# Editing a nanobody against a Bacillales trehalose utilisation protein

The target is a trehalose utilisation protein from Bacillales, or possibly one domain of it.

Target sequence: MKSIYAIVGDYYHAEEPIRQSLNLAMKPLIDSGSYTLEYISAEELMERLATKPAAVILFKEDRINPKDEIIQSWLTEDISAAIVRYVEEGGGFLNWHSGLASYPPDSAFVNMLRGYFISHPPKNQVVRYQGTLPLDNSKEGSKEITFEIMDEHYFVSCDEANTSVFLRSASIDGSSIAGWQHPFGQGKVCCVTPAHNKEGLLHDSMIELLQSSVQAVL

Starting nanobody, numbered sequentially along the chain: QVQLVESGGGLVQAGGSLRLSCAASGFTSPRRYPRWYRQAPGKEREWVAAIIWSTGETYYADSVKGRFTISRDNAKNTVYLQMNSLKPEDTAVYYCNVREYLGNNLWRAYWGQGTQVTVSA

Backbone model:
Amino acid sequence: MKSIYAIVGDYYHAEEPIRQSLNLAMKPLIDSGSYTLEYISAEELMERLATKPAAVILFKEDRINPKDEIIQSWLTEDISAAIVRYVEEGGGFLNWHSGLASYPPDSAFVNMLRGYFISHPPKNQVVRYQGTLPLDNSKEGSKEITFEIMDEHYFVSCDEANTSVFLRSASIDGSSIAGWQHPFGQGKVCCVTPAHNKEGLLHDSMIELLQSSVQAVL
Amino acid sequence: QVQLVESGGGLVQAGGSLRLSCAASGFTSPRRYPRWYRQAPGKEREWVAAIIWSTGETYYADSVKGRFTISRDNAKNTVYLQMNSLKPEDTAVYYCNVREYLGNNLWRAYWGQGTQVTVSA
Repeated sequence: MKSIYAIVGDYYHAEEPIRQSLNLAMKPLIDSGSYTLEYISAEELMERLATKPAAVILFKEDRINPKDEIIQSWLTEDISAAIVRYVEEGGGFLNWHSGLASYPPDSAFVNMLRGYFISHPPKNQVVRYQGTLPLDNSKEGSKEITFEIMDEHYFVSCDEANTSVFLRSASIDGSSIAGWQHPFGQGKVCCVTPAHNKEGLLHDSMIELLQSSVQAVL
Repeated sequence: QVQLVESGGGLVQAGGSLRLSCAASGFTSPRRYPRWYRQAPGKEREWVAAIIWSTGETYYADSVKGRFTISRDNAKNTVYLQMNSLKPEDTAVYYCNVREYLGNNLWRAYWGQGTQVTVSA
């Protein structure tokens, strides 16, 4: 039985819909008896990494108090280094939606992710996601996925030369990379940009994408 | 005390060019992430371009890629936005924004007062 830890929720993203989405996506893995899913706090992460979980899932931006004049971040240099080392030594890391946001783009953490959030328009849009599922056993070929949600359209910067892009997004506001994955040391990294809203998070195709993305880092 | 002063706005015909400047003073950290935003009348503010101060790496909104260039001059503590092939749709107030890392997991964000760019047909 291998542990998977999830850190979800921040100032702009309520935890409950995120947990609902991830619980649905994880159900087959948990029902198989191979994995457990545990929701932990950001403050616990250093201690929990020492237990060598199979994967860590992050849906949390760096800023604790984004409306204040002086903003406190949660990701210290020590935590950043610990995450990078954990993945280099064989851990899996799924970085989801706001897990891409507000982290310093020149940090070791963002270097490991090979991409980061730049912006989103203030209005929700119909966002079309198109690409393939990031399966851990892709010898049988790539499964295509296409879906639309009314949601925030995340625009990211991605180091395309050093990663494998599997998903792209488009709306009236433009287009962006929306999913990428790569090995990192002995471990694996996967990043996906959807979704902010409950309806997007619980969309059947979003659940399918999320399930495949977790499997891709195991 | 940090101050950001934008300049370089004005009236220009479509197809023309302008160079905006954001002169900064009072920063204590080289870990800065300058950005340009713009806001057209009746619209919400939108991001345009960003630069990592320490590395010089740049990023652009799709609507301006290939036409606009963000840069910085380390010695002058100044961020620039070179705007070429201007279109009437680029008409907006342009704002300089800087997010500065202060150490100890603390950050501060600063905004300039904006400079008007008007692109006539």

All structures and binding effects here are predictions from modelled interfaces, not measurements.

## CDR1, CDR3 and the CDR2 contact

The first round changes Y to V at position 33, in the nanobody's CDR1. The tyrosine rests against target P105 and D106 and hydrogen-bonds to the aspartate. Taken alone, this variant is predicted to bind far less tightly than the start. It cannot be placed reliably on the target, so I can only infer that valine is too small to replace the ring and its hydroxyl.

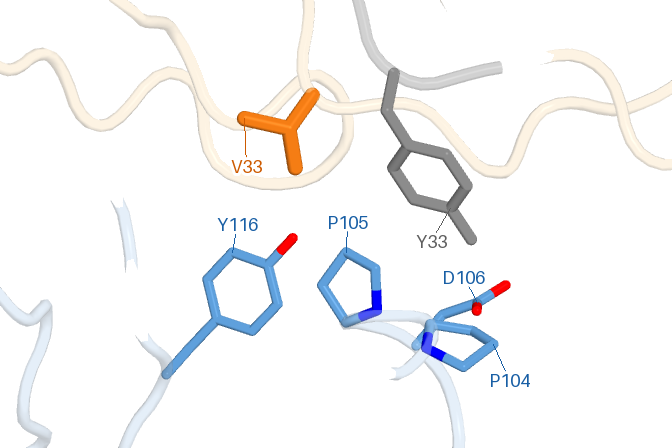
Y to V at position 33, with the old side chain gray, the new one orange, and target P104, P105, D106 and Y116 blue. Here and below, any dashes link polar atoms that lie close in one sampled model; the text counts only contacts that most of the models share.

Next come two CDR3 edits, E to Y at position 100 and R to K at position 108. The glutamate has no stable partner, while the arginine lies against target I70. The computed call is better, and the pair becomes the best design so far. Binder K108 keeps that contact and adds a salt bridge to target E69, whereas binder Y100 finds no lasting contact. This round cannot separate their contributions.

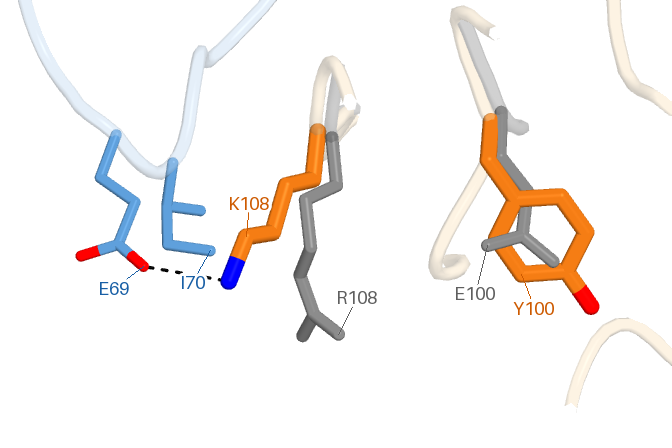
R to K at position 108 and E to Y at position 100, with target E69 and I70.

In CDR2, Y to W at position 59 replaces a ring that touches target Y116, I118 and S157 and hydrogen-bonds to the first. Swapped in, tryptophan hardly alters predicted binding and is not kept. It covers the same residues and bonds to target S157 instead, apparently an even trade.

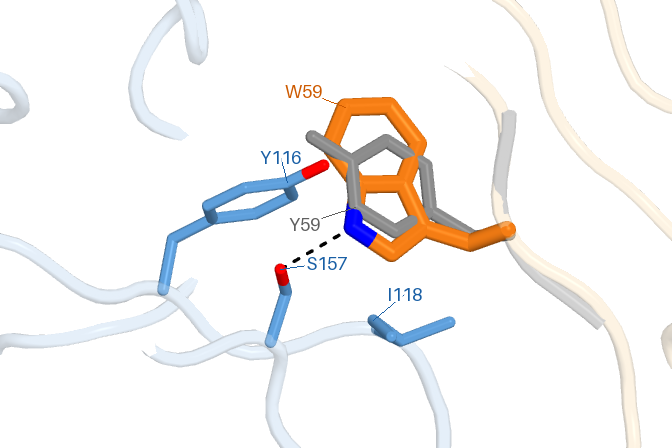
Y to W at position 59, beside target Y116, I118 and S157.

## Around the target's proline loop

W to Y at position 107 removes an indole that leans on target P104. The tryptophan also hydrogen-bonds to target S73 and pairs its backbone with target I71. Predicted affinity decreases. Tyrosine keeps the backbone pairing and touches target R63 and I71, but loses the other two contacts, probably because a single ring cannot cover the same surface.

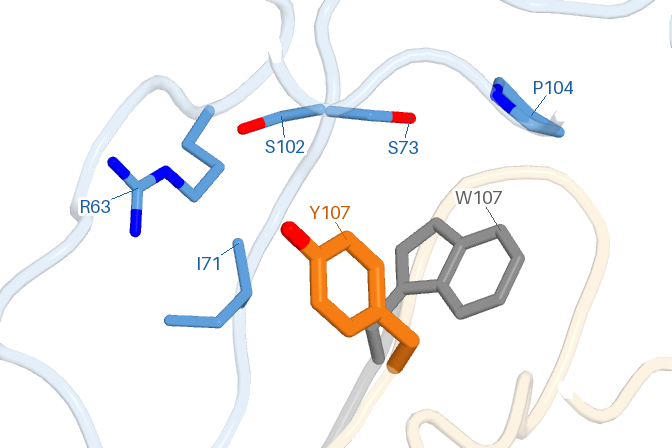
W to Y at position 107, among target R63, I71, S73, S102 and P104.

The next round combines W to F at position 107 with R to H at position 99, where arginine hydrogen-bonds to the backbone of target S102. I expect this pair to weaken binding. Histidine has no steady contact, and phenylalanine loses target P104 and touches target S73 without bonding to it. Either edit could be responsible.

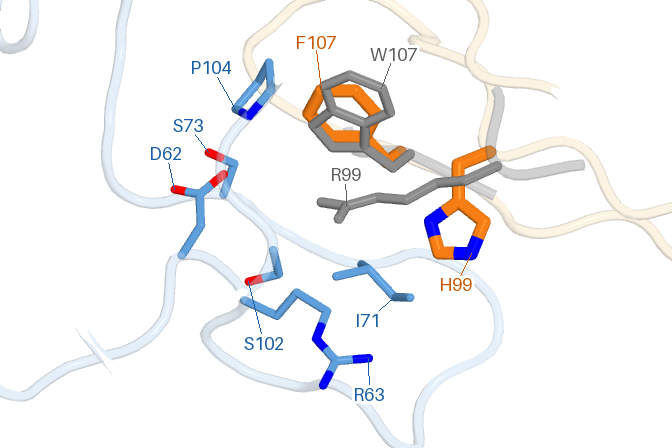
W to F at position 107 and R to H at position 99, near target I71, S73, S102 and P104.

Y to N at position 33 puts a small amide where the ring meets target P105 and D106. The model suggests it binds less tightly than the best design so far. Asparagine only grazes the proline, and a new salt bridge from binder R31 to target D106 does not compensate. Polarity without reach seems insufficient.

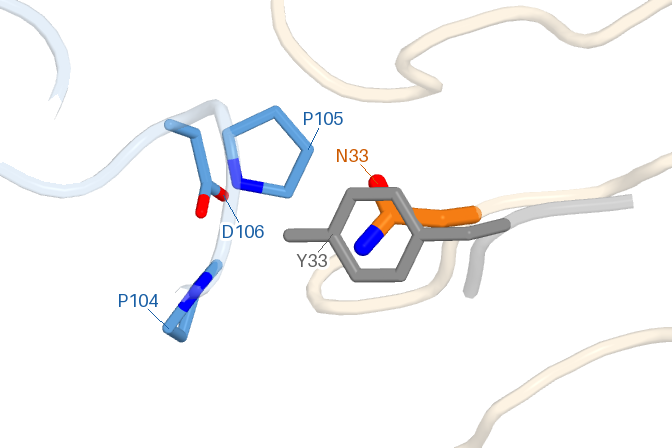
Y to N at position 33, facing target P104, P105 and D106.

Y to H at position 33 replaces the same ring, together with L to K at position 102, where leucine touches target I70. The predicted verdict is worse. Histidine sits against target P104 and P105 but lacks the bond to D106, and lysine gives up the leucine's hydrophobic contact. Both losses may matter.

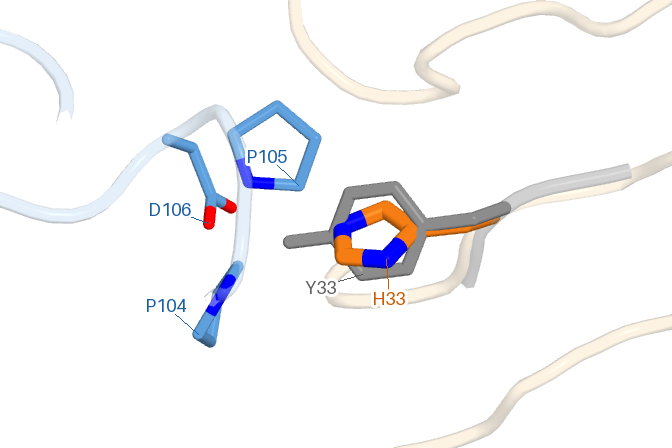
Y to H at position 33, with target P104, P105 and D106.

R to Y at position 99 exchanges the arginine bonded to target S102 for a neutral aromatic. This edit boosts predicted binding and is carried forward. Tyrosine only brushes target R63, I71 and S102, so the contacts do not explain the gain. Removing a positive charge near target R63 might help, but cannot be assumed sufficient.

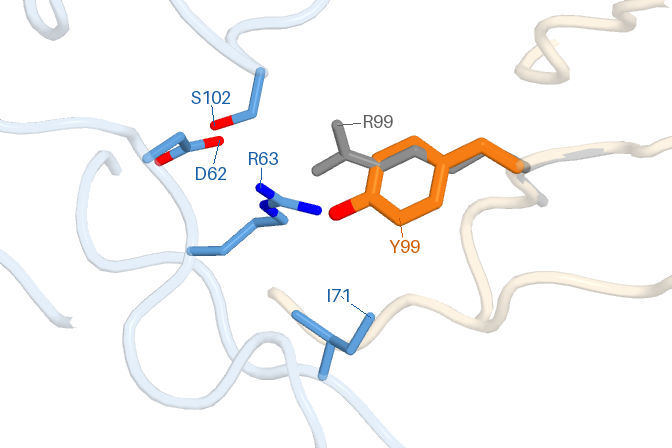
R to Y at position 99, near target D62, R63, I71 and S102.

## The target's strands and neighbouring loops

On this new background, Y to W at position 59 again replaces the ring lying on target Y116, I118 and S157. Computed affinity is about maintained, and tyrosine stays. Tryptophan now hydrogen-bonds to both target Y116 and S157, yet either aromatic seems to serve this patch equally well.

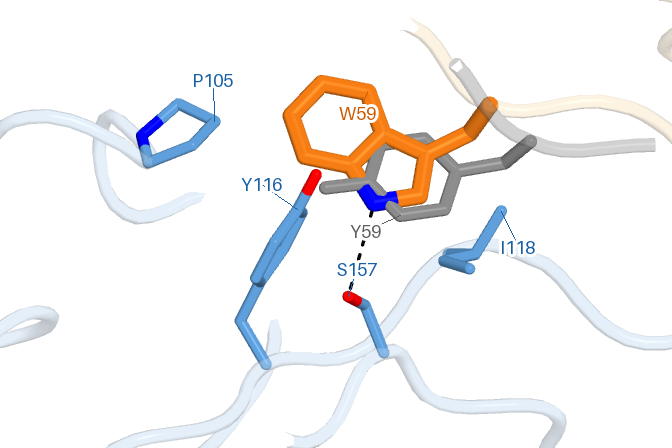
Y to W at position 59, with target P105, Y116, I118 and S157.

Y to R at position 33 replaces a tyrosine that now spans target P104, P105 and D106. I expect much weaker binding from this variant. Arginine touches both prolines but makes no salt bridge with the aspartate, and binder W107 loses target P104. A complementary charge apparently offers little without suitable geometry.

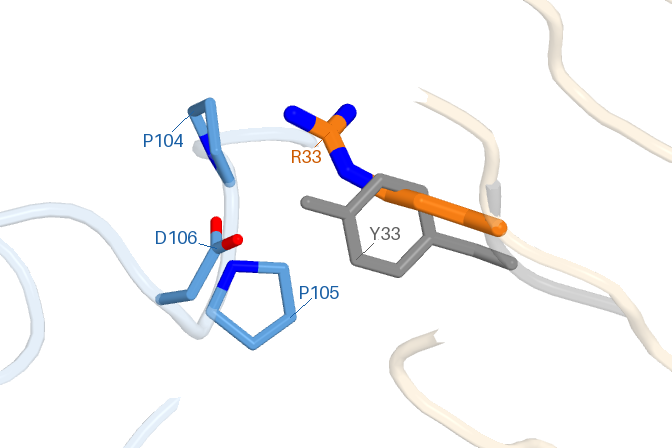
Y to R at position 33, beside target P104, P105 and D106.

K to R at position 108 reverts the lysine that touches target I70 and pairs with E69. Taken alone, the reversion is predicted to bind about as tightly, so lysine remains. Arginine now makes the same contacts, salt bridge included. This suggests that the earlier gain owed more to binder Y100, despite its lack of steady contacts.

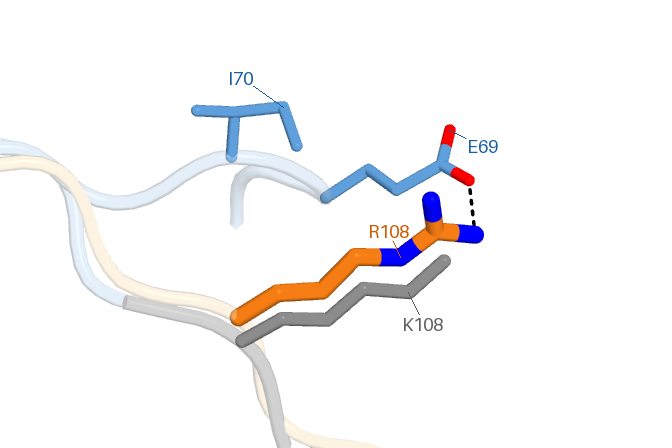
K to R at position 108, alongside target E69 and I70.

## Along CDR3 and across to CDR1

Y to L at position 99 comes with L to W at position 102. The tyrosine skims target R63, I71 and S102, and the old leucine rests on target I70. The computed call is far worse. Neither replacement holds a contact, so hydrophobicity alone seems inadequate, though the loss cannot be assigned to one edit.

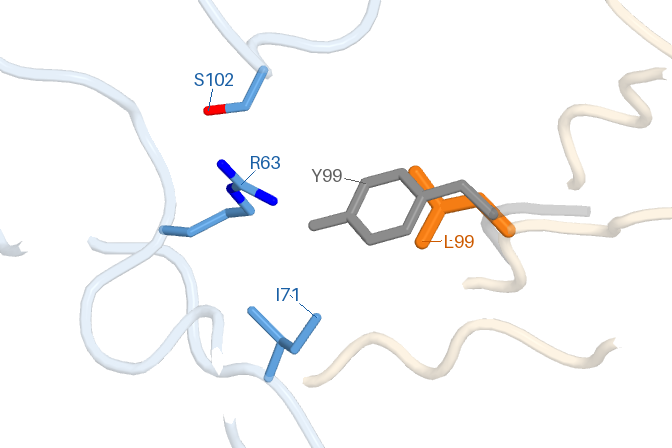
Y to L at position 99, with target R63, I71 and S102.

W to R at position 107 puts a charge in place of the residue linking target I71, S73 and P104. The swap impairs modelled binding. Arginine keeps the backbone pairing, forms a salt bridge with target D62 and bonds to the backbone of target S102. However, it leaves target S73 and P104 and approaches the positively charged R63, which probably outweighs those gains.

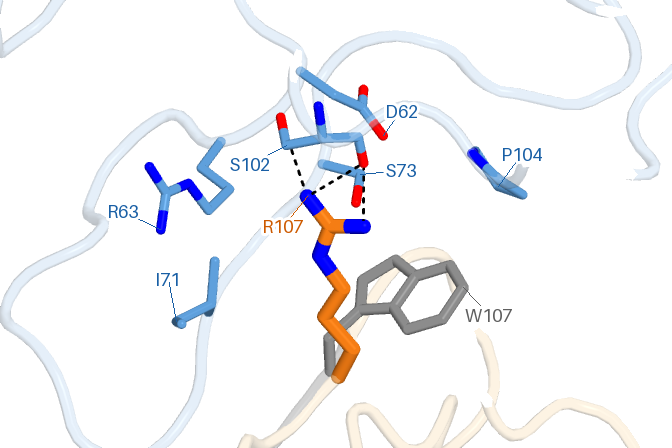
W to R at position 107, among target D62, R63, I71, S73, S102 and P104.

Y to L at position 99 returns with Y to E at position 100, removing one tyrosine that lightly touches the target and another with no steady partner. Predicted affinity falls. Neither new residue engages the target, and binder L102 loses target I70. The tyrosines may help shape CDR3, although their effects are not separated here.

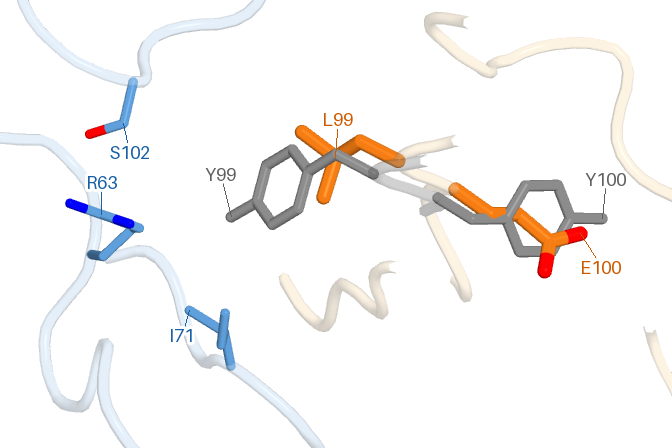
Y to L at position 99 and Y to E at position 100, with target R63, I71 and S102.

Y to L at position 33 offers an aliphatic side chain to target P104, P105 and D106. My reading of the prediction is weaker binding. Leucine retains only P105, and binder S54 also loses its hydrogen bond to target D106. Leucine presumably lacks both the flat face and the polar tip that suit this loop.

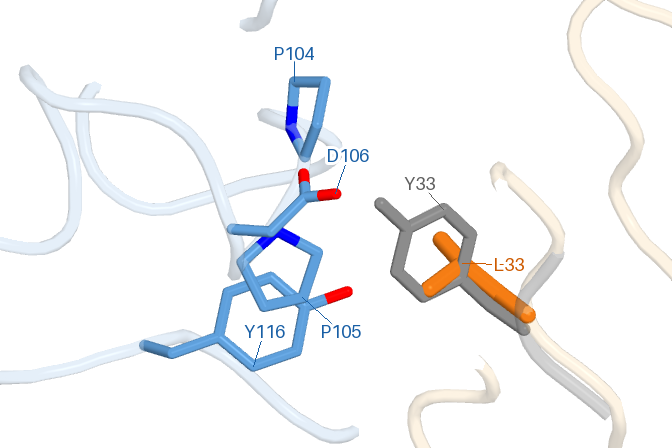
Y to L at position 33, near target P104, P105, D106 and Y116.

N to Y at position 105 changes an asparagine that hydrogen-bonds to target S73 and L75 and touches T76. The variant is modelled to bind about as tightly as the best design so far and is not adopted. The side-chain bonds disappear, but the backbone bonds to target S73 and the T76 contact persist, suggesting that this position works mainly through its backbone.

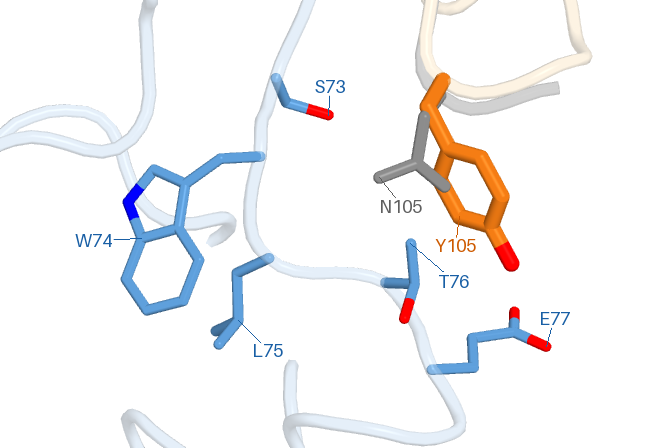
N to Y at position 105, along target S73, W74, L75, T76 and E77.

Y to V at position 33 is tried on the current background, removing the ring from target P104, P105 and D106. The predicted verdict is again far worse. Valine reaches only P105. Binder R31 pairs with target D106, as it does in several other variants at this position, but evidently cannot stand in for tyrosine.

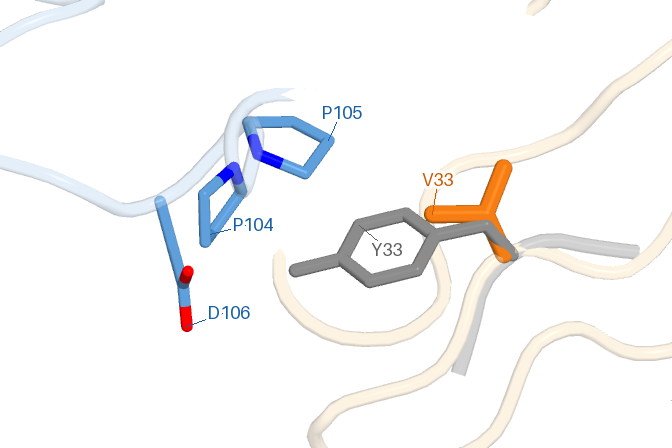
Y to V at position 33, facing target P104, P105 and D106.

A to N at position 109 enlarges a CDR3 residue with no stable target contact. The edit boosts predicted binding and is kept. Asparagine just reaches target E69 and I71. An amide may suit this edge of the interface, but such faint contacts do not establish a reason.

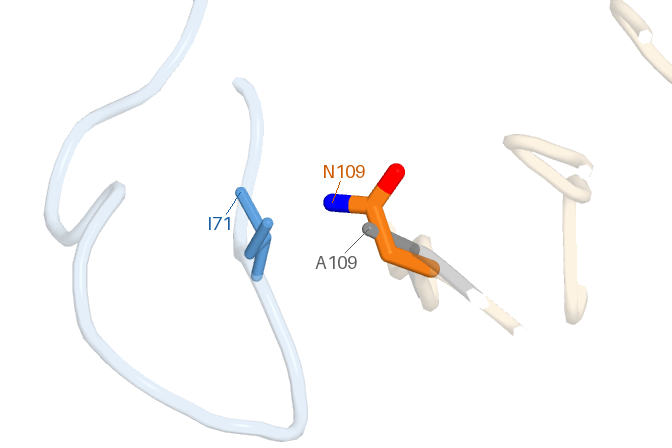
A to N at position 109, near target I71.

## The whole interface

The best design overall carries R to Y at position 99, E to Y at position 100, R to K at position 108 and A to N at position 109. It is predicted to bind far better than the start, with a confidently modelled interface.

Final nanobody: QVQLVESGGGLVQAGGSLRLSCAASGFTSPRRYPRWYRQAPGKEREWVAAIIWSTGETYYADSVKGRFTISRDNAKNTVYLQMNSLKPEDTAVYYCNVYYYLGNNLWKNYWGQGTQVTVSA

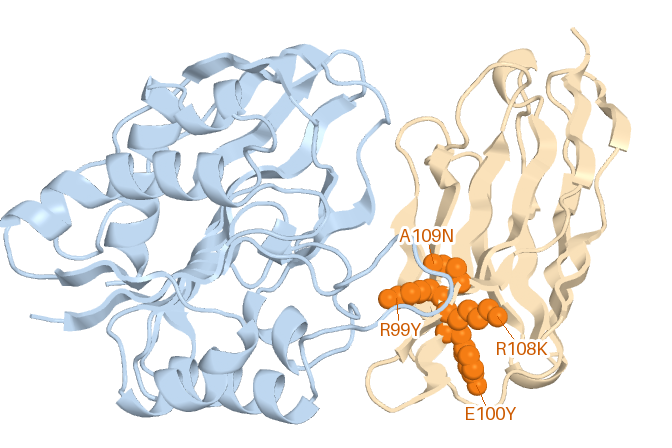
The final complex, with the target pale blue, the nanobody pale orange and the changed side chains as orange spheres.

The predictions favor two aromatic anchors. Binder Y33 covers target P104 and P105 while bonding to D106, and binder W107 links target I71, S73 and P104. Smaller side chains and arginine are best avoided at both. Around them, the modelled interface uses the backbone of binder position 105 against target S73, binder L102 against target I70, tyrosine or tryptophan at binder position 59, and lysine or arginine at binder position 108 beside target E69. Binder R31, E44, W47, I52, S54 and L106 also make contacts, but their preferences are untested.

The predicted gains come from CDR3 positions that touch the target lightly, if at all. They favor tyrosine at 99, asparagine at 109 and probably tyrosine over glutamate at 100, with both anchors left in place.